# Side-chain changes in a minibinder against a bacterial CheW-like protein

A loop arginine, offering both a charged side chain and a backbone hydrogen bond, stands out at the binding site of this bacterial CheW-like domain-containing protein. The binder is a helical miniprotein of 65 residues. All structures and effects on binding are computed, not measured, and may be mistaken.

Target sequence: MIKVVENKNTDPISEDRVSVIEINGYLFGVDILKSKEVFPLPSFTAVPNTREFVLGVFNLRGEIYPLVDISLVLGLEPKPVQSSDMVMLLEGDRAGVGIITDRIHGVHLISSNSIKSAKGSISLEMQEFISGMVTDRSTEIYLLNLERVISTLTSNTIN

Starting binder: SNPDALTELIMKFLMMSGEEKEEIFGPPSEESDEEVAERLQEIVEEYPGASAEELIAILKARARQ

Folding the sequences together gives this model.
Amino acid sequence: MIKVVENKNTDPISEDRVSVIEINGYLFGVDILKSKEVFPLPSFTAVPNTREFVLGVFNLRGEIYPLVDISLVLGLEPKPVQSSDMVMLLEGDRAGVGIITDRIHGVHLISSNSIKSAKGSISLEMQEFISGMVTDRSTEIYLLNLERVISTLTSNTIN
Amino acid sequence: SNPDALTELIMKFLMMSGEEKEEIFGPPSEESDEEVAERLQEIVEEYPGASAEELIAILKARARQ
């Protein structure tokens, strides 16, 4: 609901939009402004002798991007690659990376008032990368701290 | 080999501008992902112990020739 009826260009004040992705049975919310594009898993080139989270590289309309599995960053088991997988291209200030997912669930509206702490709900490893959680029809959605995820992927801190 | 060096080099693509990538690898449609992957693997093997920053500097220097 627009709070100012006469203002046709105002976004809702109390609502945020997240793209919801599924990885290893968990649902994660990604700020829609950081999710540039979603698409089926493309052809990609695996690169041997990399850390496990790097699946390889792929070409999207002439640009080369890394394809990564963030499961290990989140303290989860590595994700098996399946032909049905979807990729979310993240693009921030200094990042362009394809995140492999089991599924893309679309865009959800969330209210900042509904965001709770994820502490005690998930492992300590995952908590570092989660800014909060929301419950949507009995399903928990964990809000990803993309800055922290990207920082970890671009530094040599994953063990 | 050292997976950290190749991993860091690949992930540094996230930090490069399109102009920078084009300087090293040519226009977007000129090199395939296979060719890029091969060049990154080769430079890491050619300069064992070099950091990702050093390897990027070498790639840029070669592109200017």

Binder helix 1 runs from that arginine, target Arg51, across a nonpolar patch that includes Phe53, Pro66, Val68 and Leu153. Helix 3 lies against target Thr45, Val57, Phe58 and Ile64. Every change is in the binder, and each mutant is made from and compared with the running best, initially the starting design.

## 1. Leu14 and Asp33

Isoleucine in place of Leu14, with glutamate in place of Asp33, is expected to reduce affinity sharply. In helix 1, residue 14 leaves target Pro66 for Ala95 and Thr154. In helix 3, the longer acid still touches target Thr45 but loses aspartate's hydrogen bonds to it. Either change could be responsible.

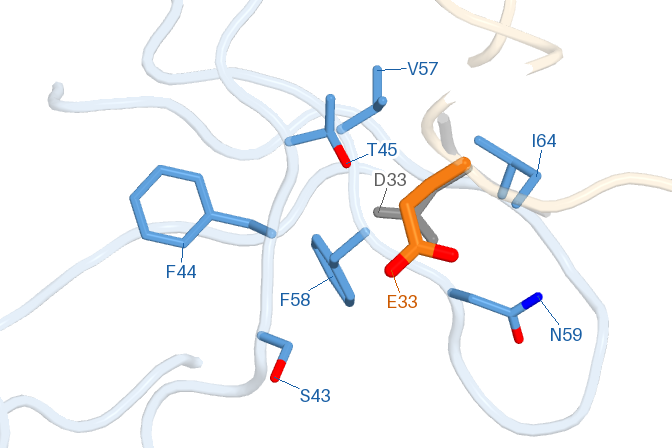
Glutamate (orange) in place of Asp33 (gray), with target residues including Thr45, Val57 and Phe58 in blue. These views use one predicted model apiece and draw its polar contacts as dashes; only those that persist from model to model count as bonds in the text.

## 2. Glu31 and Asp33

Leucine in place of Glu31 and proline in place of Asp33 are together expected to enhance affinity. Loop residue 31 only grazes the target in either form. Pro33 gives up the hydrogen bonds to target Thr45, keeps Val57 and Phe58, and adds Asn59 and Ile64. Its compact ring plausibly suits this largely nonpolar strand surface, though neither change is tested alone. Both are carried forward.

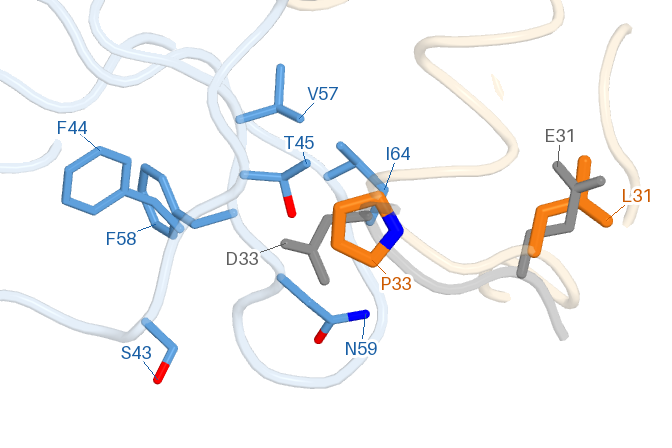
Proline in place of Asp33 and leucine in place of Glu31, with target Val57, Phe58, Asn59 and Ile64.

## 3. Leu14 and Pro33

With isoleucine in place of Leu14 and leucine in place of Pro33, the mutant scores far below the new running best. Leu14 now rests on target Val57, Ile64 and Pro66, whereas isoleucine meets only Val97. Leu33 trades target Asn59 for Thr45. Both Ile14 mutants lose the Pro66 contact there and fare badly, suggesting that branching near the backbone fits poorly, although each carries a second change.

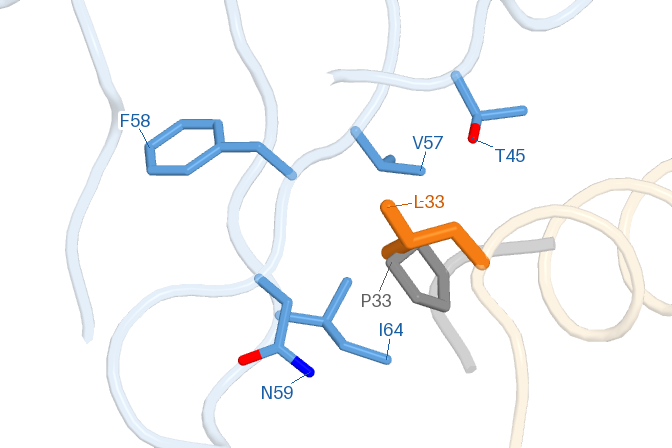
Leucine in place of Pro33, with target Thr45, Val57, Phe58 and Ile64.

## 4. Glu8

Asparagine in place of Glu8 is expected to leave affinity about the same. This helix 1 position goes from brushing target Thr154 and Asn156 to resting against Asn156. The closer polar contact brings no evident benefit, and Glu8 stays.

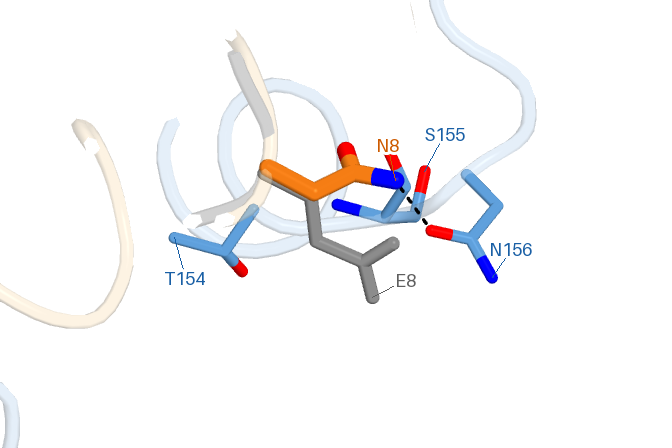
Asparagine in place of Glu8, with target Thr154, Ser155 and Asn156.

## 5. Lys12

Glutamate in place of Lys12 is expected to hurt. The helix 1 lysine hardly reaches target Thr154, while glutamate forms a salt bridge with target Arg94. That apparent gain leaves the decline unexplained by the contacts.

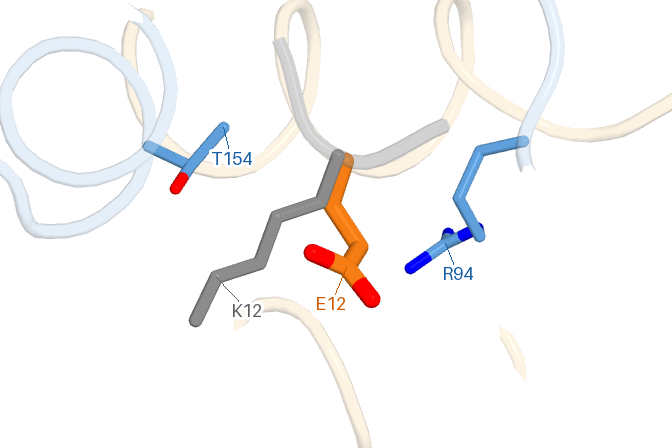
Glutamate in place of Lys12, with target Arg94 and Thr154.

## 6. Leu6 and Val36

A mutant with threonine in place of Leu6 and tyrosine in place of Val36 scores below the running best. Residue 6 in helix 1 still meets target Thr50, and residue 36 in helix 3 still meets Ile64. Binder Gln41 even gains a hydrogen bond to the backbone of target Pro48. Threonine's polarity or tyrosine's bulk may be the cost, but the contacts do not show it.

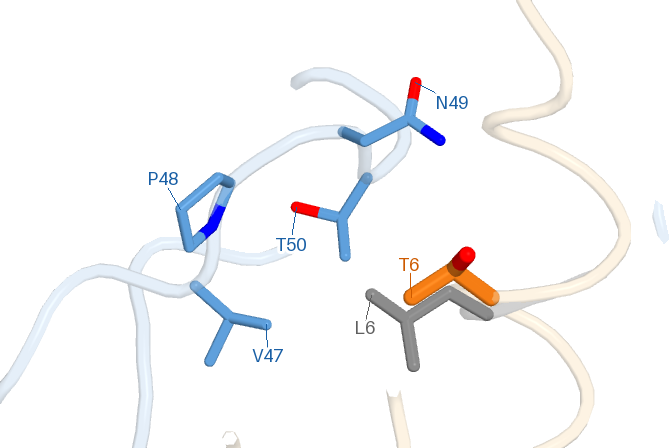
Threonine in place of Leu6, with target Val47, Pro48, Asn49 and Thr50.

## 7. Asp4 and Val36

Glutamine in place of Asp4, combined with isoleucine in place of Val36, is expected to reduce affinity. Early in helix 1, the neutral amide loses the salt bridge to target Arg51 and lies against Asn156. Ile36 keeps target Ile64, but binder Pro33 loses Phe58 and Asn59, perhaps because the larger neighbour shifts helix 3. The two effects cannot be separated.

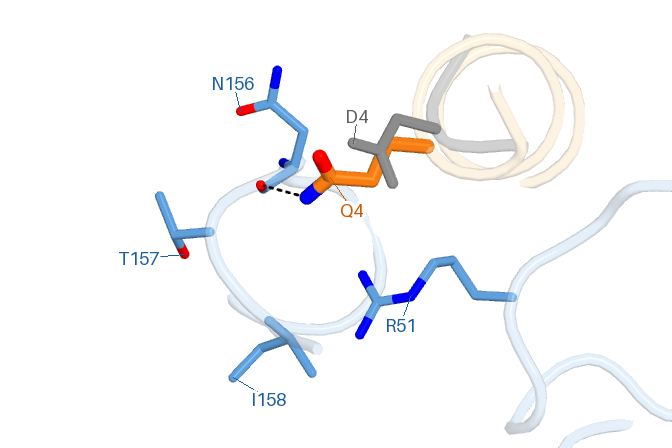
Glutamine in place of Asp4, with target Arg51 and Asn156.

## 8. Met15

Glutamate in place of Met15 is expected to hurt badly. From helix 1, methionine reaches target Val97, Ile150 and Thr154, while glutamate merely skims Arg94 and Ala95. Binder Ala37 also loses target Val47. The likely reason is that a carboxylate is costly to bury on this mostly nonpolar surface.

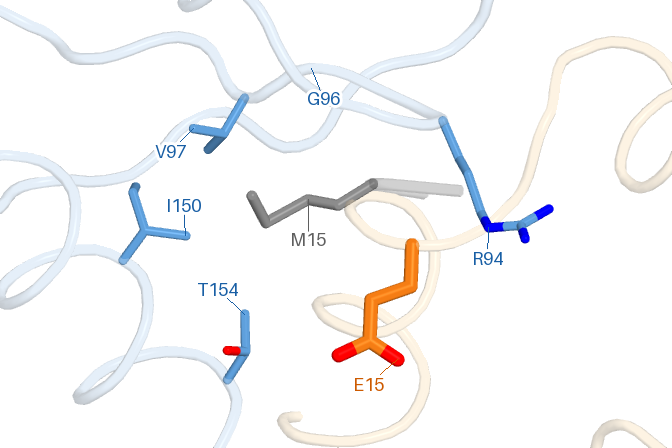
Glutamate in place of Met15, with target Arg94, Val97, Ile150 and Thr154.

## 9. Met16

With glutamate in place of Met16, the mutant scores about level with the running best. This loop position goes from faint contact with target Arg94 and Ala95 to a salt bridge with Arg94. The ion pair may only repay the cost of displacing water, and the change is dropped.

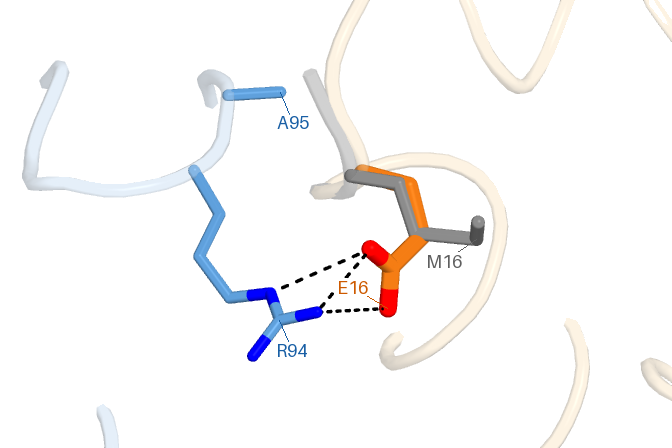
Glutamate in place of Met16, with target Arg94 and Ala95.

## 10. Thr7

Aspartate in place of Thr7 is expected to reduce affinity greatly. This helix 1 residue keeps its hydrogen bond to the target Arg51 backbone and adds a salt bridge with Arg51 and contacts with Thr50 and Val54. However, binder Met11 loses target Phe53. A charge beside that aromatic ring may disturb the packing by more than the new contacts repay.

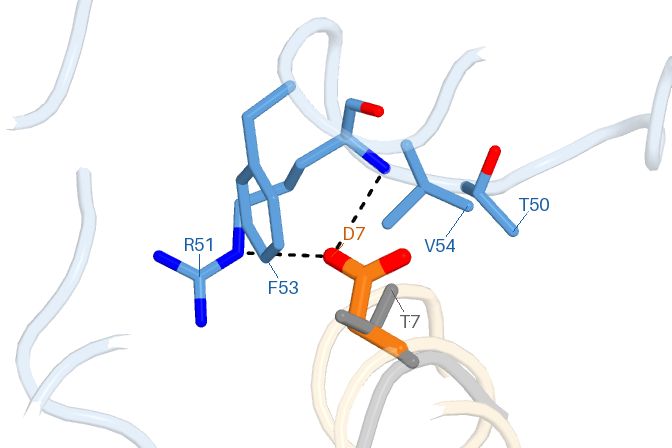
Aspartate in place of Thr7, with target Thr50, Arg51, Phe53 and Val54.

## 11. Glu22

Aspartate in place of Glu22 is expected to make little difference. Neither acid holds a lasting target contact from this helix 2 position, and the charge is conserved. Glu22 remains.

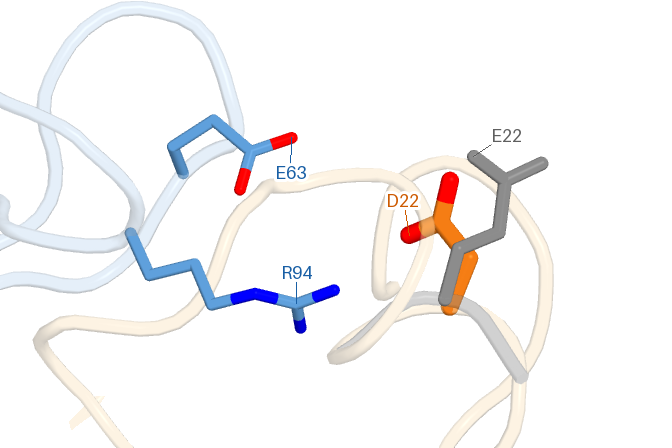
Aspartate in place of Glu22, with target Glu63 and Arg94.

## 12. Ser1

Threonine in place of Ser1 scores on a par with the running best and is not kept. A marginal contact with target Asn49 becomes a hydrogen bond, which is probably worth little at a mobile chain end.

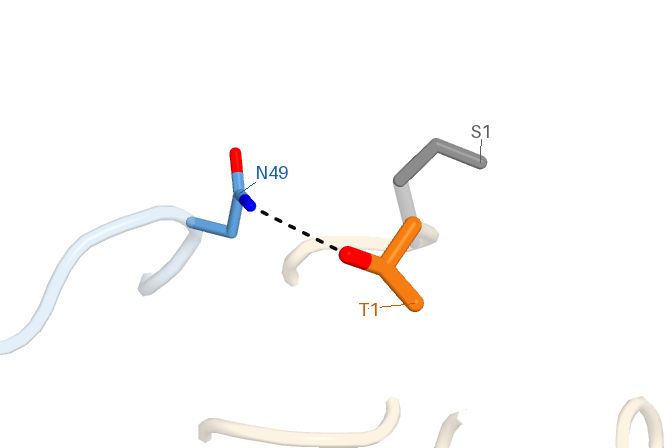
Threonine in place of Ser1, with target Asn49.

## 13. Met11 and Met15

Lysine in place of Met11, with phenylalanine in place of Met15, scores far below the running best. Met11 normally sits among target Phe53, Pro66, Val68, Leu153 and Thr154, with Met15 a helical turn away on Val97, Ile150 and Thr154. The mutant cannot be placed reliably on the target, so its contacts are unknown. A buried charge, a rigid ring or both could spoil the fit.

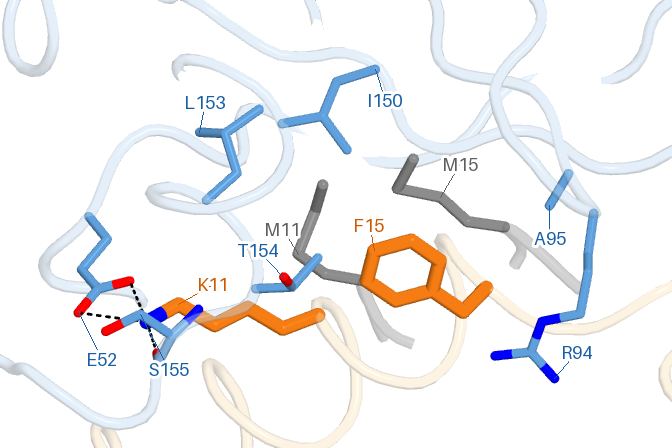
Lysine in place of Met11 and phenylalanine in place of Met15, with target Ile150, Leu153 and Thr154.

## 14. Thr7 and Met16

Glutamine in place of Thr7 and tryptophan in place of Met16 are expected to hurt severely. The longer Gln7 hydrogen-bonds to the backbone of target Leu153 instead of Arg51, and binder Met11 again loses Phe53. Trp16 scarcely meets target Ala95. Position 7 is the likelier cause, since both replacements there coincide with the same packing loss.

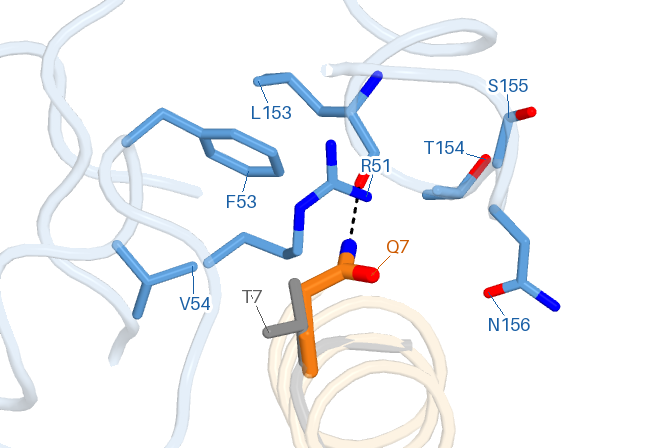
Glutamine in place of Thr7, with target Arg51, Phe53 and Leu153.

## 15. Asn2 and Glu22

Valine in place of Asn2, together with isoleucine in place of Glu22, is expected to reduce affinity. Loop residue 2 still only grazes target Asn49, and residue 22 still has no stable partner. Binder Lys21, however, loses its salt bridge to target Glu63 and its hydrogen bond to the Ile64 backbone, so the cost may be indirect.

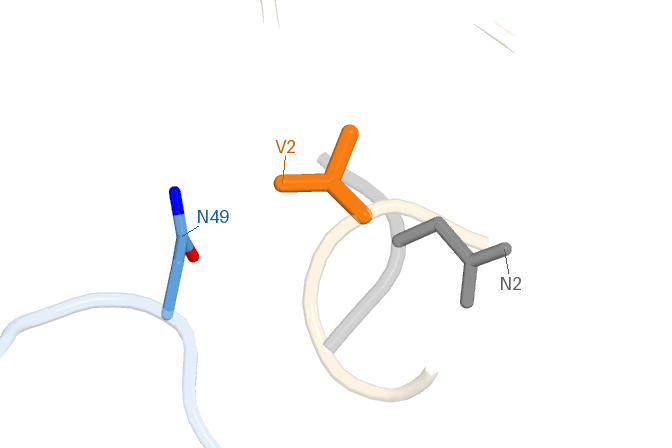
Valine in place of Asn2, with target Asn49.

## 16. Gly18

Arginine in place of Gly18 is expected to help, and this mutant becomes the running best. The helix 2 glycine makes only glancing contact with target Glu63 and Arg94. Arginine lies against Glu63, and binder Lys21 gains packing there too. Added surface and positive charge near the acid probably contribute, although Arg18 forms no modelled salt bridge.

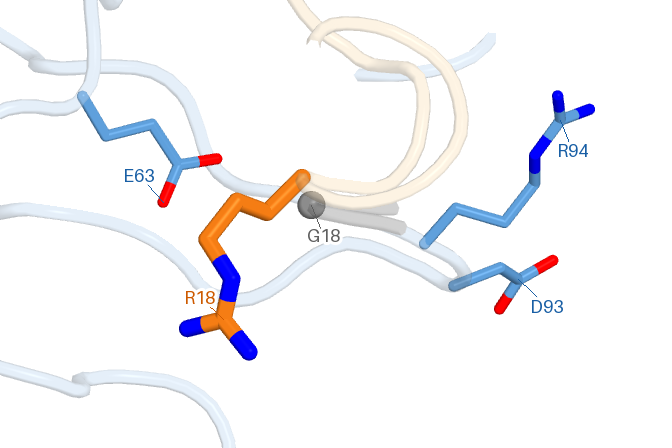
Arginine in place of Gly18, with target Glu63, Asp93 and Arg94.

## 17. Asp4

Glutamate in place of Asp4 leaves the expected affinity essentially unchanged. The salt bridge to target Arg51 gives way to packing against Arg51 and Asn156, plus a hydrogen bond from the binder backbone to Asn156. The bridge thus seems replaceable, but Asp4 is retained.

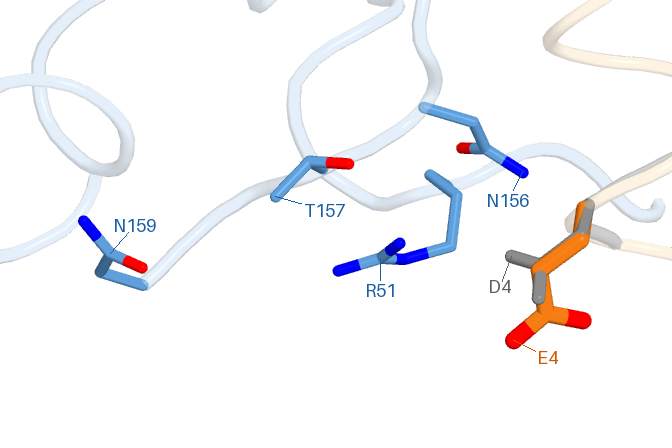
Glutamate in place of Asp4, with target Arg51 and Asn156.

## 18. Asn2

A mutant with glutamine in place of Asn2 scores about the same as the running best and is set aside. Either amide just brushes target Asn49, and a contact gained between binder Met15 and target Thr154 brings no clear advantage.

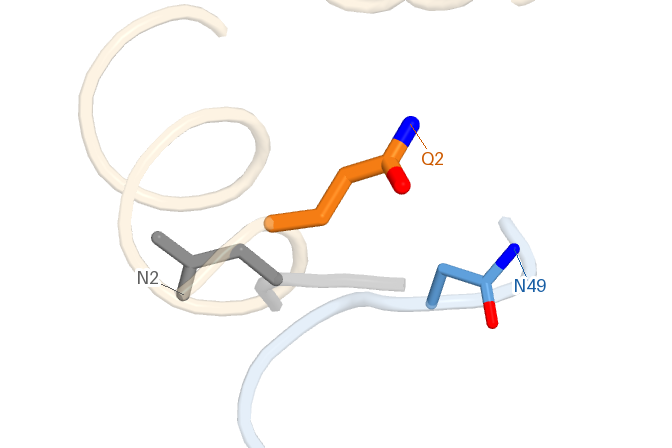
Glutamine in place of Asn2, with target Asn49.

## The final design and what the target favors

The overall best is mutant 16, with arginine in place of Gly18, leucine in place of Glu31 and proline in place of Asp33. It scores far above the starting design, and its interface is predicted with confidence.

Final binder: SNPDALTELIMKFLMMSREEKEEIFGPPSELSPEEVAERLQEIVEEYPGASAEELIAILKARARQ

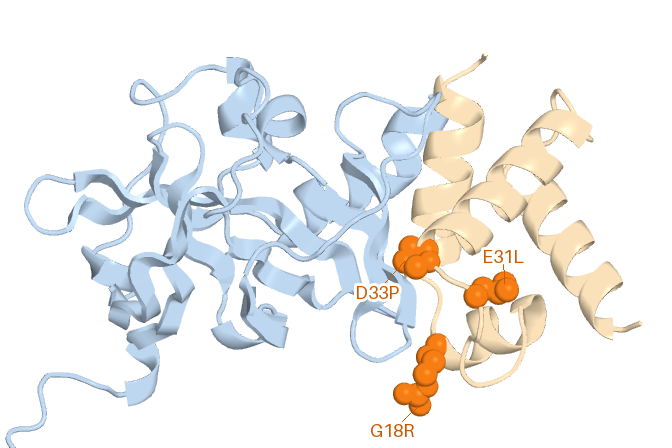
The final complex, with the target pale blue, the binder pale orange and the side chains that differ from the start as orange spheres.

The predictions favor a nonpolar face on binder helix 1: flexible methionines at 11 and 15 for the target patch spanning Phe53 to Val97, and leucine at 14 against Val57, Ile64 and Pro66. Beside them, small, neutral Thr7 hydrogen-bonds to the target Arg51 backbone, and either acid serves at position 4. In helix 2, basic Arg18 and Lys21 face target Glu63. In helix 3, compact Pro33, introduced along with loop residue Leu31, joins Val36 on target Ile64.

The predictions disfavor an acid at binder position 7, 12 or 15. Paired changes also caution against lysine at 11, isoleucine at 14, phenylalanine at 15 and larger residues at 7, 33 or 36. New polar contacts from the binder's fringe to target Asn49, Arg94 or Asn156 bring no predicted gain in these mutants, so preserving the central packing appears to matter more.